# Tuning a minibinder against an Activator of HSP90 ATPase

A tyrosine sits between a proline and a cysteine in a loop of the target, an Activator of HSP90 ATPase from Bacteroidota. Together with a leucine-bearing loop and a nearby helix, it forms the site approached by a 90-residue helical minibinder.

Target sequence: MQNEIKQTWSFPQPPQEVWEYLTKPDLLEQWLGKTDFQPTVGHKFRFVSPYCNDSYCEVLEVVPFTRLSFSWQKRSLKDDKPFNSKVVWTLVPKPNGTELQLVHNGFTALEDLDGHDKGWIACAKQLEELLNTVES

Starting binder: MEKEEERRRKIEKLLELARKLAKKMGFDPRFIEKAVEELEEGPKDSKKILRQLKEYFGDLYWYAVKLKDKEAEEIAEEILKLIDELLEEE

Predicted structure:
């Protein structure tokens, strides 16, 4: 079974600025969701959705300006049972900005994988719009 | 009684809108089609299926908002309303 999402997104800002949009709750809310995130290993937090169950998360790794990983628990569309997964955001500096590499693995149902893949695309496009508006 | 016929019509409308949304947003409709087929077979597990559909389309509504796709937002909102009506009847 395919169990992994991999996406790559590019932004004109340096990694330090993109990192703020990955780690500050006020900025995360603008593209991903309302959250009580803190960049501290072991910190448990949520992303709140108005129409479905929240995503329950725990910070696993913080390498400032480079990598953030956290667990992601949600209820499966297939059987309504909780499933555990892992999100890794990696920032790679580029001559003209920053590349965000997104990896989300641990899916056991195609429905959940497809939904989250489309969700990351929608959220990342909103982040892209936010960061391009700052540049334009 | 006409309640069973109205339920069937709501499920048919749900499927119609769900296919339209899936095409609009680029999702595979097969999960939805399978879920609707199980829903049409009777009330057994109906609430469970409807709650799963509500989560799925709740996510799609949220994604449509993020993409600023007003047509998709409206379709998803109508779907969520139908699901809520069906849940209330069960």
């Amino acid at each position: 079974m395919q169990n992994e999402i991999k996406q790559t997104w590019s932004f004109p800002q340096p990694p330090q600025e993109v990192w703020e949009y990955l780690t500050k709750p006020d900025l995360l809310e603008q593209w991903l969701g309302k959250t009580d995130f803190q960049p501290t290993v072991g910190h448990k937090f949520r992303f709140v959705s108005p129409y479905c169950n929240d995503s329950y998360c725990e910070v696993l790794e913080v390498v400032p300006f480079t990598r953030l990983s956290f667990s992601w628990q949600k209820r499966s569309l297939k059987d309504d049972k909780p499933f555990n997964s892992k999100v890794v955001w990696t920032l790679v500096p580029k001559p003209n900005g920053t590349e965000l590499q997104l990896v989300h693995n641990g899916f056991t149902a195609l429905e959940d994988l497809d939904g989250h893949d489309k969700g990351w695309i929608a959220c990342a496009k909103q982040l892209e719009e936010l960061l391009n508006t700052v540049e334009s | 009684m006409e309640k069973e016929e109205e339920r069937r019509r709501k499920i048919e409308k749900l499927l119609e809108l769900a296919r339209k949304l899936a095409k609009k947003m680029g999702f595979d409709p097969r999960f939805i089609e399978k879920a609707v087929e199980e829903l049409e077979e009777g009330p057994k597990d109906s609430k469970k299926i409807l709650r799963q559909l509500k989560e799925y389309f709740g996510d799609l509504y949220w994604y449509a908002v993020k993409l600023k796709d007003k047509e998709a937002e409206e379709i998803a909102e109508e779907i969520l309303k139908l699901i809520d009506e069906l849940l209330e009847e069960e």

All structures here are predicted, and each effect comes from a computed assessment of the interface rather than a measurement. Every mutant is made from the current lead, initially the starting binder, and compared with it. The binder meets the target mainly through its third helix.

## K48S+L67F

K48S+L67F is predicted to destabilize the complex. Binder K48 only grazes target D79, while binder L67 rests against A122 and K125 on the target helix. The mutant cannot be placed reliably, so its contacts are unknown. Phenylalanine may be too bulky here, though the changes are not separated.

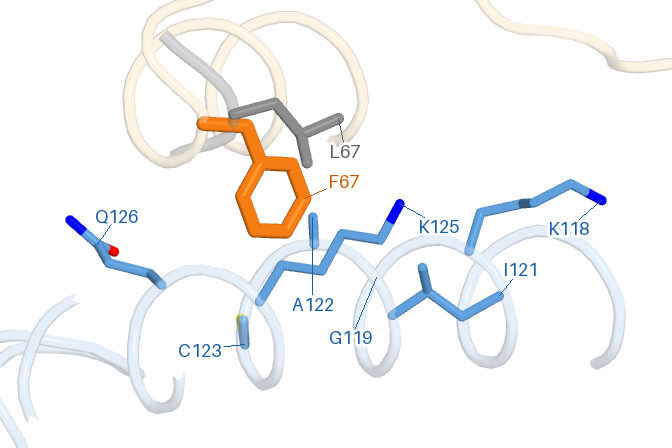
L67F overlaid on the starting pose near target A122 and K125, with the old side chain gray, the new one orange and target residues blue. Dashes in these pictures mark polar contacts in a single prediction; the description keeps to bonds found in a majority of the models.

## W62F+L67Y

The calculation disfavors W62F+L67Y. In the lead, binder W62 touches target L32 and binder L67 lies on the target helix. The mutant shrinks the first side chain and enlarges the second. With no dependable binding arrangement to inspect, either could be responsible.

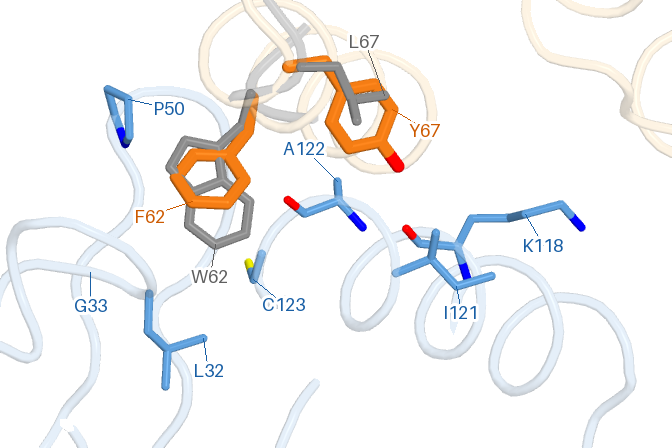
W62F and L67Y overlaid on the starting pose near target L32, G33 and A122.

## Y56Q+K68P

Predicted affinity is lower for Y56Q+K68P. The changes remove the ring of binder Y56, which leans on target L77, and the charge of binder K68, which pairs with target E129. Proline also constrains the loop after helix 3. The mutant's position is uncertain, so these remain candidate causes.

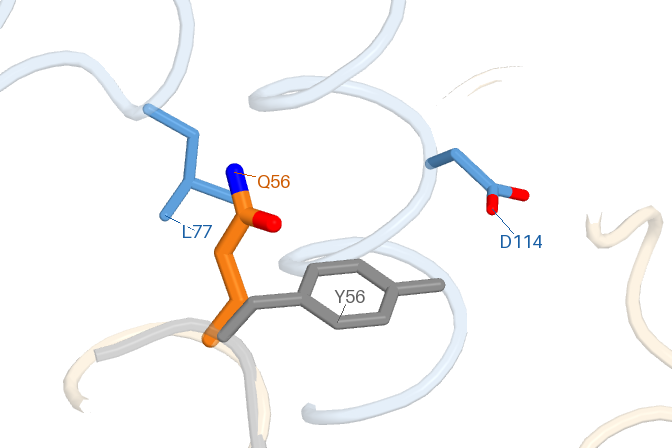
Y56Q overlaid on the starting pose near target L77 and D114.

## Q52E+K66R

Q52E+K66R is predicted to be harmful. Binder Q52 hydrogen-bonds to the backbone of target L77, and binder K66 lies against target A122 and Q126, hydrogen-bonding to the latter. Glutamate cannot donate a hydrogen bond, and arginine has a broader tip than lysine. Either might matter, but no trustworthy model of the complex emerges.

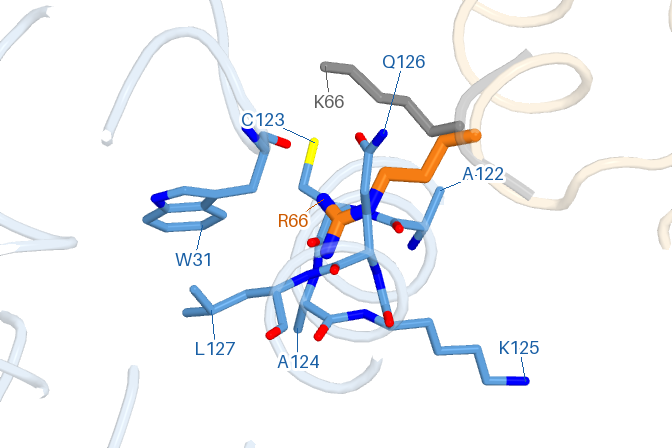
K66R overlaid on the starting pose near target W31, A122 and Q126.

## Y61L+K66S

Y61L+K66S is disfavored by the calculation. Binder Y61 sits against target Y51, and leucine gives up that pairing of rings. Serine at binder position 66 is probably too short to replace lysine's contacts with target A122 and Q126. Again the mutant's placement is unresolved, and the starting binder remains the current lead.

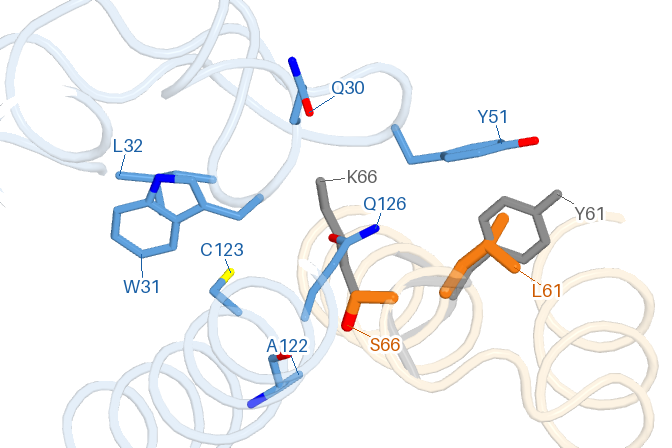
Y61L and K66S overlaid on the starting pose near target Y51, A122 and Q126.

## D59M

D59M is predicted to stabilize the complex greatly. Binder D59 forms a salt bridge with target K74, whereas methionine reaches target C52, L77 and G115. Nearby, binder E55 gains contact with target L77, and binder W62 with target C52.

The likely lesson is that this largely nonpolar spot suits a flexible hydrophobic side chain better than a carboxylate, which is costly to strip of water even when it finds a partner. This mutant becomes the current lead.

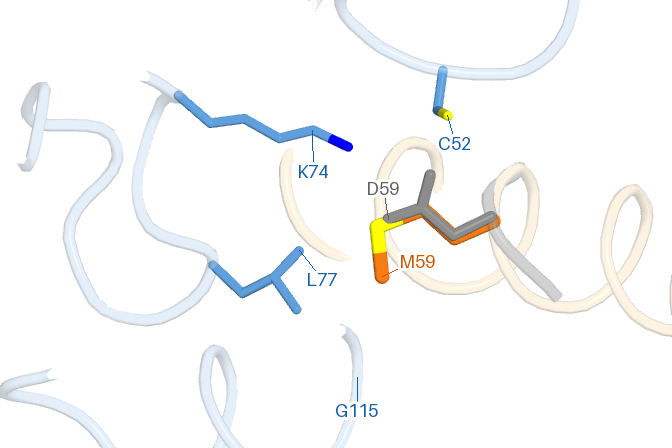
D59M among target C52, K74, L77 and G115.

## F31K+K68N

Predicted affinity is much lower with F31K+K68N. In helix 2, binder K31 keeps phenylalanine's contact with target E111 and adds a salt bridge to it. Binder N68, however, loses the salt bridge to target E129 and finds no lasting partner. The new charge pair evidently does not compensate for losing the ring, the old pair, or both.

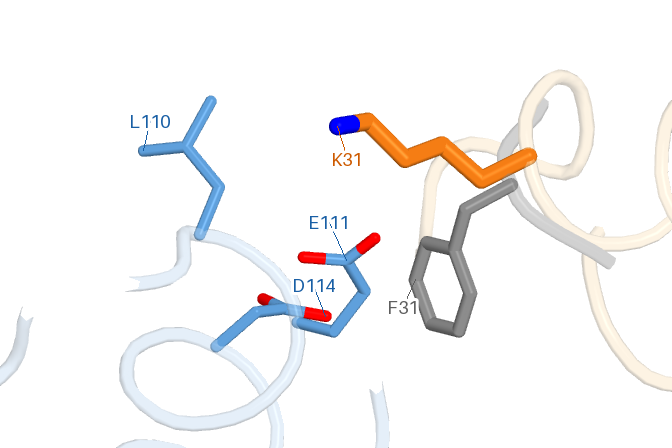
F31K beside target L110, E111 and D114.

## Y56N

Y56N is predicted to destabilize the complex severely. Binder N56 still touches target L77, as tyrosine does, so the contacts alone do not explain the drop. A small polar amide plausibly covers the leucine less well than a broad ring, which would also fit the earlier mutant containing Y56Q.

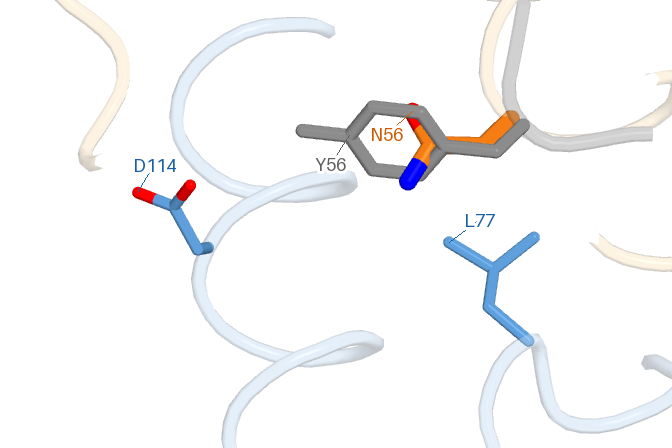
Y56N near target L77 and D114.

## K48E+W62Y

The calculation disfavors K48E+W62Y. Binder position 48 loses only a glancing contact with target D79. In the current lead, binder W62 spans target S49, Y51 and C52. Of these, tyrosine keeps only Y51, though it adds a hydrogen bond to the backbone of target L32.

Binder Q52 also loses its hydrogen bond to the backbone of target K78, and binder K66 no longer rests against target Q126. Reduced coverage of the tyrosine loop is a plausible cause, but it is not isolated.

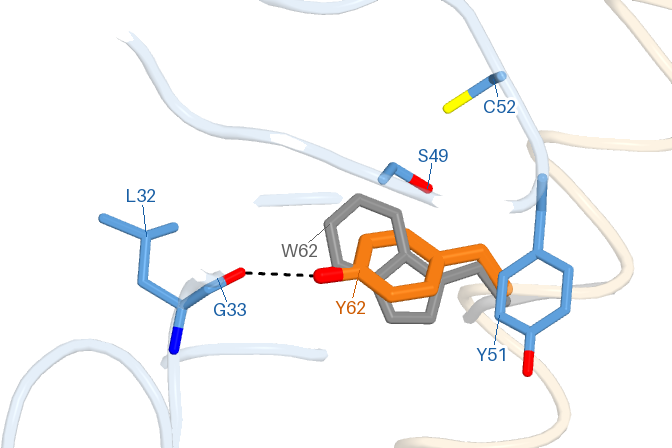
W62Y near target L32, S49, Y51 and C52.

## F27V+Q52R

F27V+Q52R is predicted to be helpful. Binder V27, in a loop, preserves phenylalanine's contact with target K118. Binder R52 hydrogen-bonds to the backbone of both target L77 and K78, where glutamine in the lead reaches only K78. Arginine's long, donor-rich side chain should suit exposed carbonyls near acidic target D79 and D80, although the credit belongs to the pair. Both changes enter the current lead.

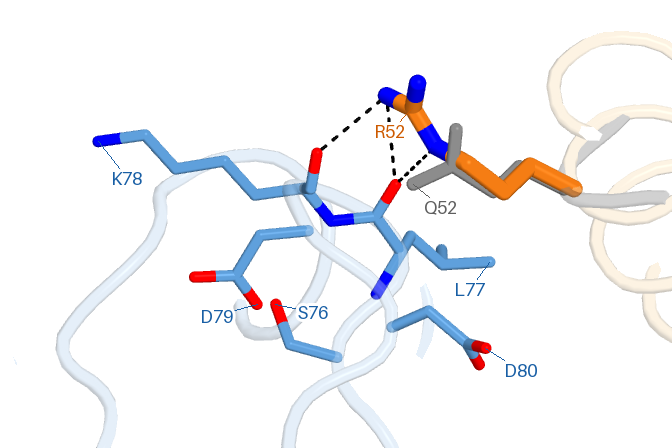
Q52R beside target L77, K78, D79 and D80.

## E77K

E77K is predicted to be harmless, with no clear benefit. This binder position in helix 4 makes no steady contact with the target under either charge, which probably explains the indifference. The change is not kept.

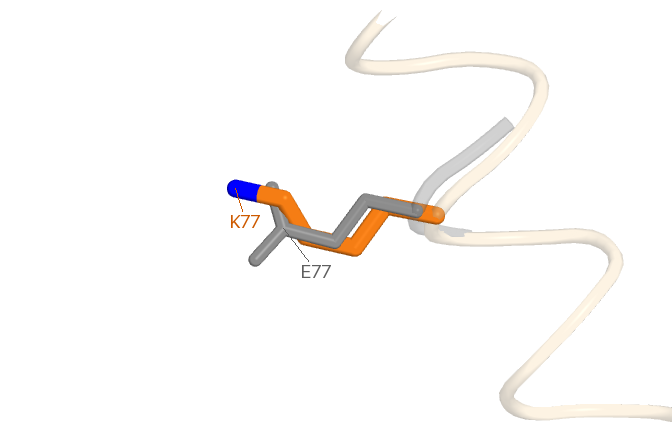
E77K, with no target residue close enough to be drawn.

## R52E+L67S

Predicted affinity is far lower for R52E+L67S, and the complex cannot be modelled with confidence. Glutamate removes the donors that binder R52 offers the backbone of target L77 and K78, and brings negative charge toward an acidic stretch. Serine removes most of the nonpolar surface that binder L67 presents to target A122 and K125. Both could contribute.

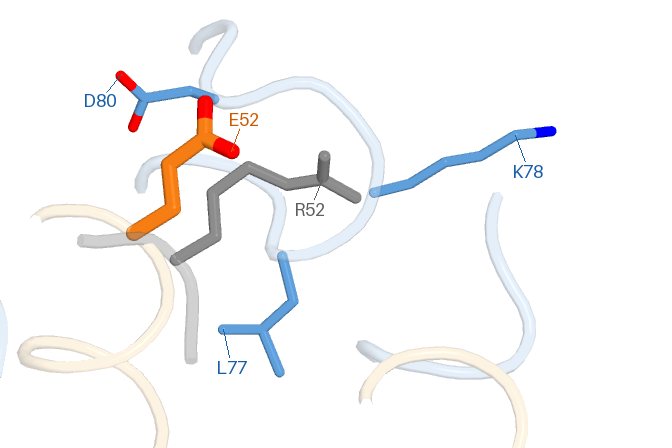
R52E near target L77, K78 and D80.

## Y61A+W62I

Y61A+W62I is predicted to destabilize the complex. Both new binder residues still touch target Y51, and binder L80 comes into contact with it too. Yet binder I62 misses target S49 and C52. As with tyrosine at this position, a smaller side chain covers less of the loop, though Y61A may share the cost.

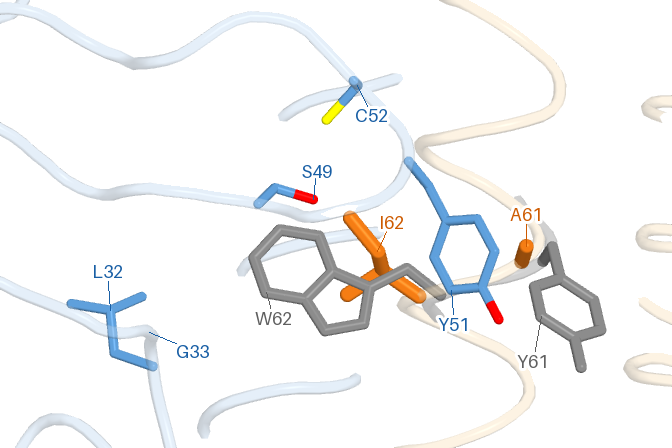
Y61A and W62I near target S49, Y51 and C52.

## F31Y+I83V

The calculation is indifferent to F31Y+I83V. Binder Y31 keeps phenylalanine's contacts with target L77 and E111 and adds a hydrogen bond to the L77 backbone. Binder position 83 has no steady target contact either way.

Binder R52 gains contact with target D80 but loses its hydrogen bond to the target K78 backbone, and binder K66 loses its bond to the target L32 backbone. Gains and losses may simply cancel, and the current lead stands.

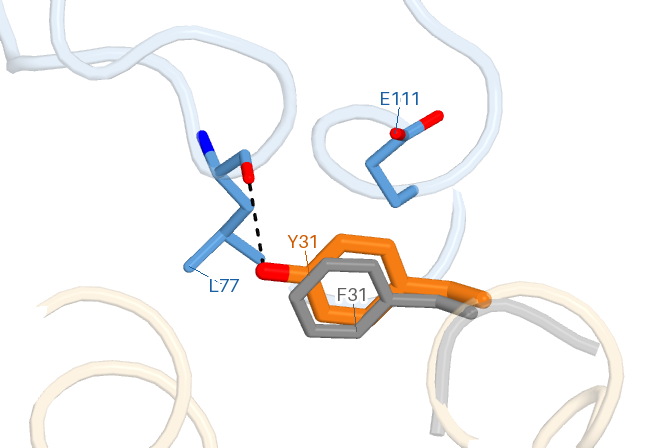
F31Y near target L77 and E111.

## E55S

E55S is predicted to be very harmful. Binder E55 lies against target C52, N53 and L77, hydrogen-bonds to the backbone and side chain of N53, and forms a salt bridge with target K74. Serine merely brushes target Y51, N53 and L77, and binder K66 loses its bond to the target L32 backbone. Serine appears to lack both the reach and the charge to link these target segments.

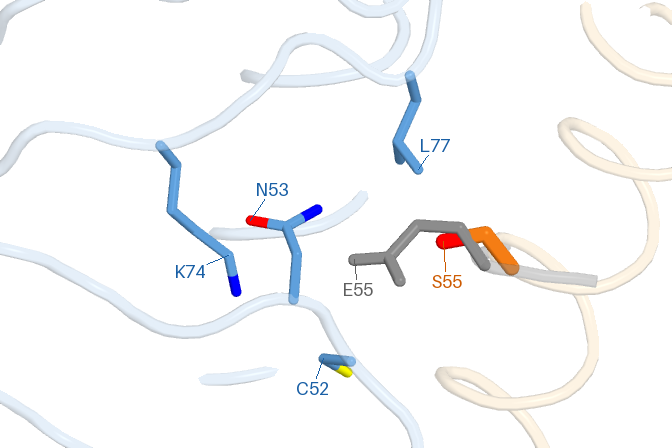
E55S near target C52, N53, K74 and L77.

## E55Q

Predicted affinity is lower with E55Q, though the drop is smaller than with serine. Binder Q55 retains the contacts with target C52 and N53, including the hydrogen bonds, but loses the K74 salt bridge and the L77 contact. The comparison suggests that length and hydrogen bonding supply part of glutamate's value, and its charge adds more.

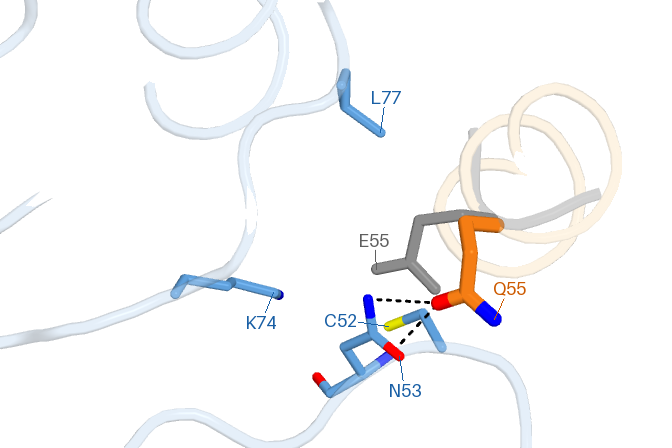
E55Q near target C52, N53, K74 and L77.

## K48S+Y61K

K48S+Y61K is favored by the calculation. Binder position 48 has no steady target contact before or after. Binder K61 stays against target Y51, as lysine's long chain can do along an aromatic ring. Binder V65 now touches Y51 as well, and binder R52 reaches target D80.

The gain may come from this small rearrangement and cannot be assigned to either change. It does show that position 61 need not be aromatic. Both changes join the current lead.

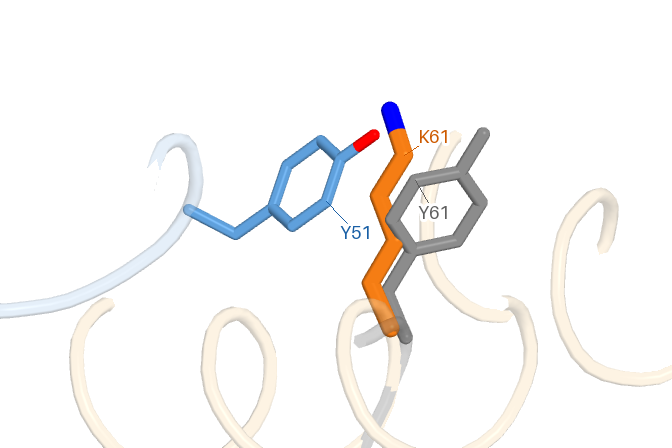
Y61K beside target Y51.

## G26D+E55S

G26D+E55S is predicted to destabilize the complex substantially. Binder D26 makes a backbone hydrogen bond to target K118, which glycine only skims. Binder S55, however, again loses glutamate's bonds to target N53 and K74.

Binder D28 also loses its backbone hydrogen bond to target D114, while binder F31 and R52 lose touch with target L77 and D80, respectively. E55S alone is heavily disfavored in the previous lead, making it the likely main cause.

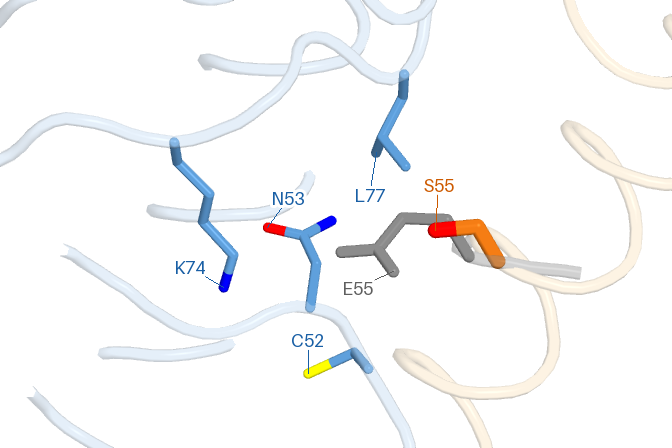
E55S near target C52, N53, K74 and L77.

## The resulting design

The best design carries F27V+K48S+Q52R+D59M+Y61K. Its interface is modelled with confidence, and its predicted affinity is far higher than that of the starting binder.

Final binder: MEKEEERRRKIEKLLELARKLAKKMGVDPRFIEKAVEELEEGPKDSKSILRRLKEYFGMLKWYAVKLKDKEAEEIAEEILKLIDELLEEE

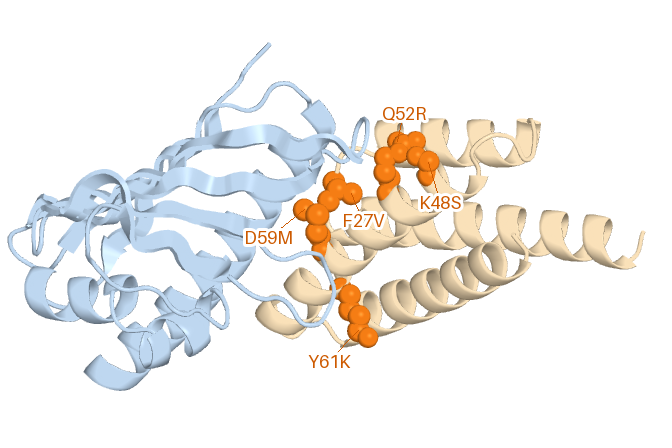
The whole final complex, with the target pale blue, the binder pale orange and the side chains that differ from the start as orange spheres.

## What this target wants from a binder

Single changes give the clearest evidence, all in binder helix 3. The predictions favor hydrophobic methionine at 59 against target C52, L77 and G115, glutamate at 55 linking target N53 and K74, and tyrosine at 56 over target L77. They disfavor aspartate at 59, a short or neutral replacement at 55, and a small polar residue at 56.

Paired changes give more tentative support to arginine at binder position 52 for the target's L77 and K78 backbone, tryptophan at 62 across its S49 to C52 loop, and an aromatic ring at 31 near its L77 and E111. Lysine at 61 suits target Y51. Along the target helix, the favored designs retain binder K66, L67 and K68, together with Y63, which is untested but contacts target G115, K118, G119 and A122.

The predictions argue against an acid at binder position 52, smaller side chains at 62, and either aromatic or small polar replacements at 67. An added salt bridge or hydrogen bond does not by itself earn a better prediction, especially when existing contacts are lost alongside it.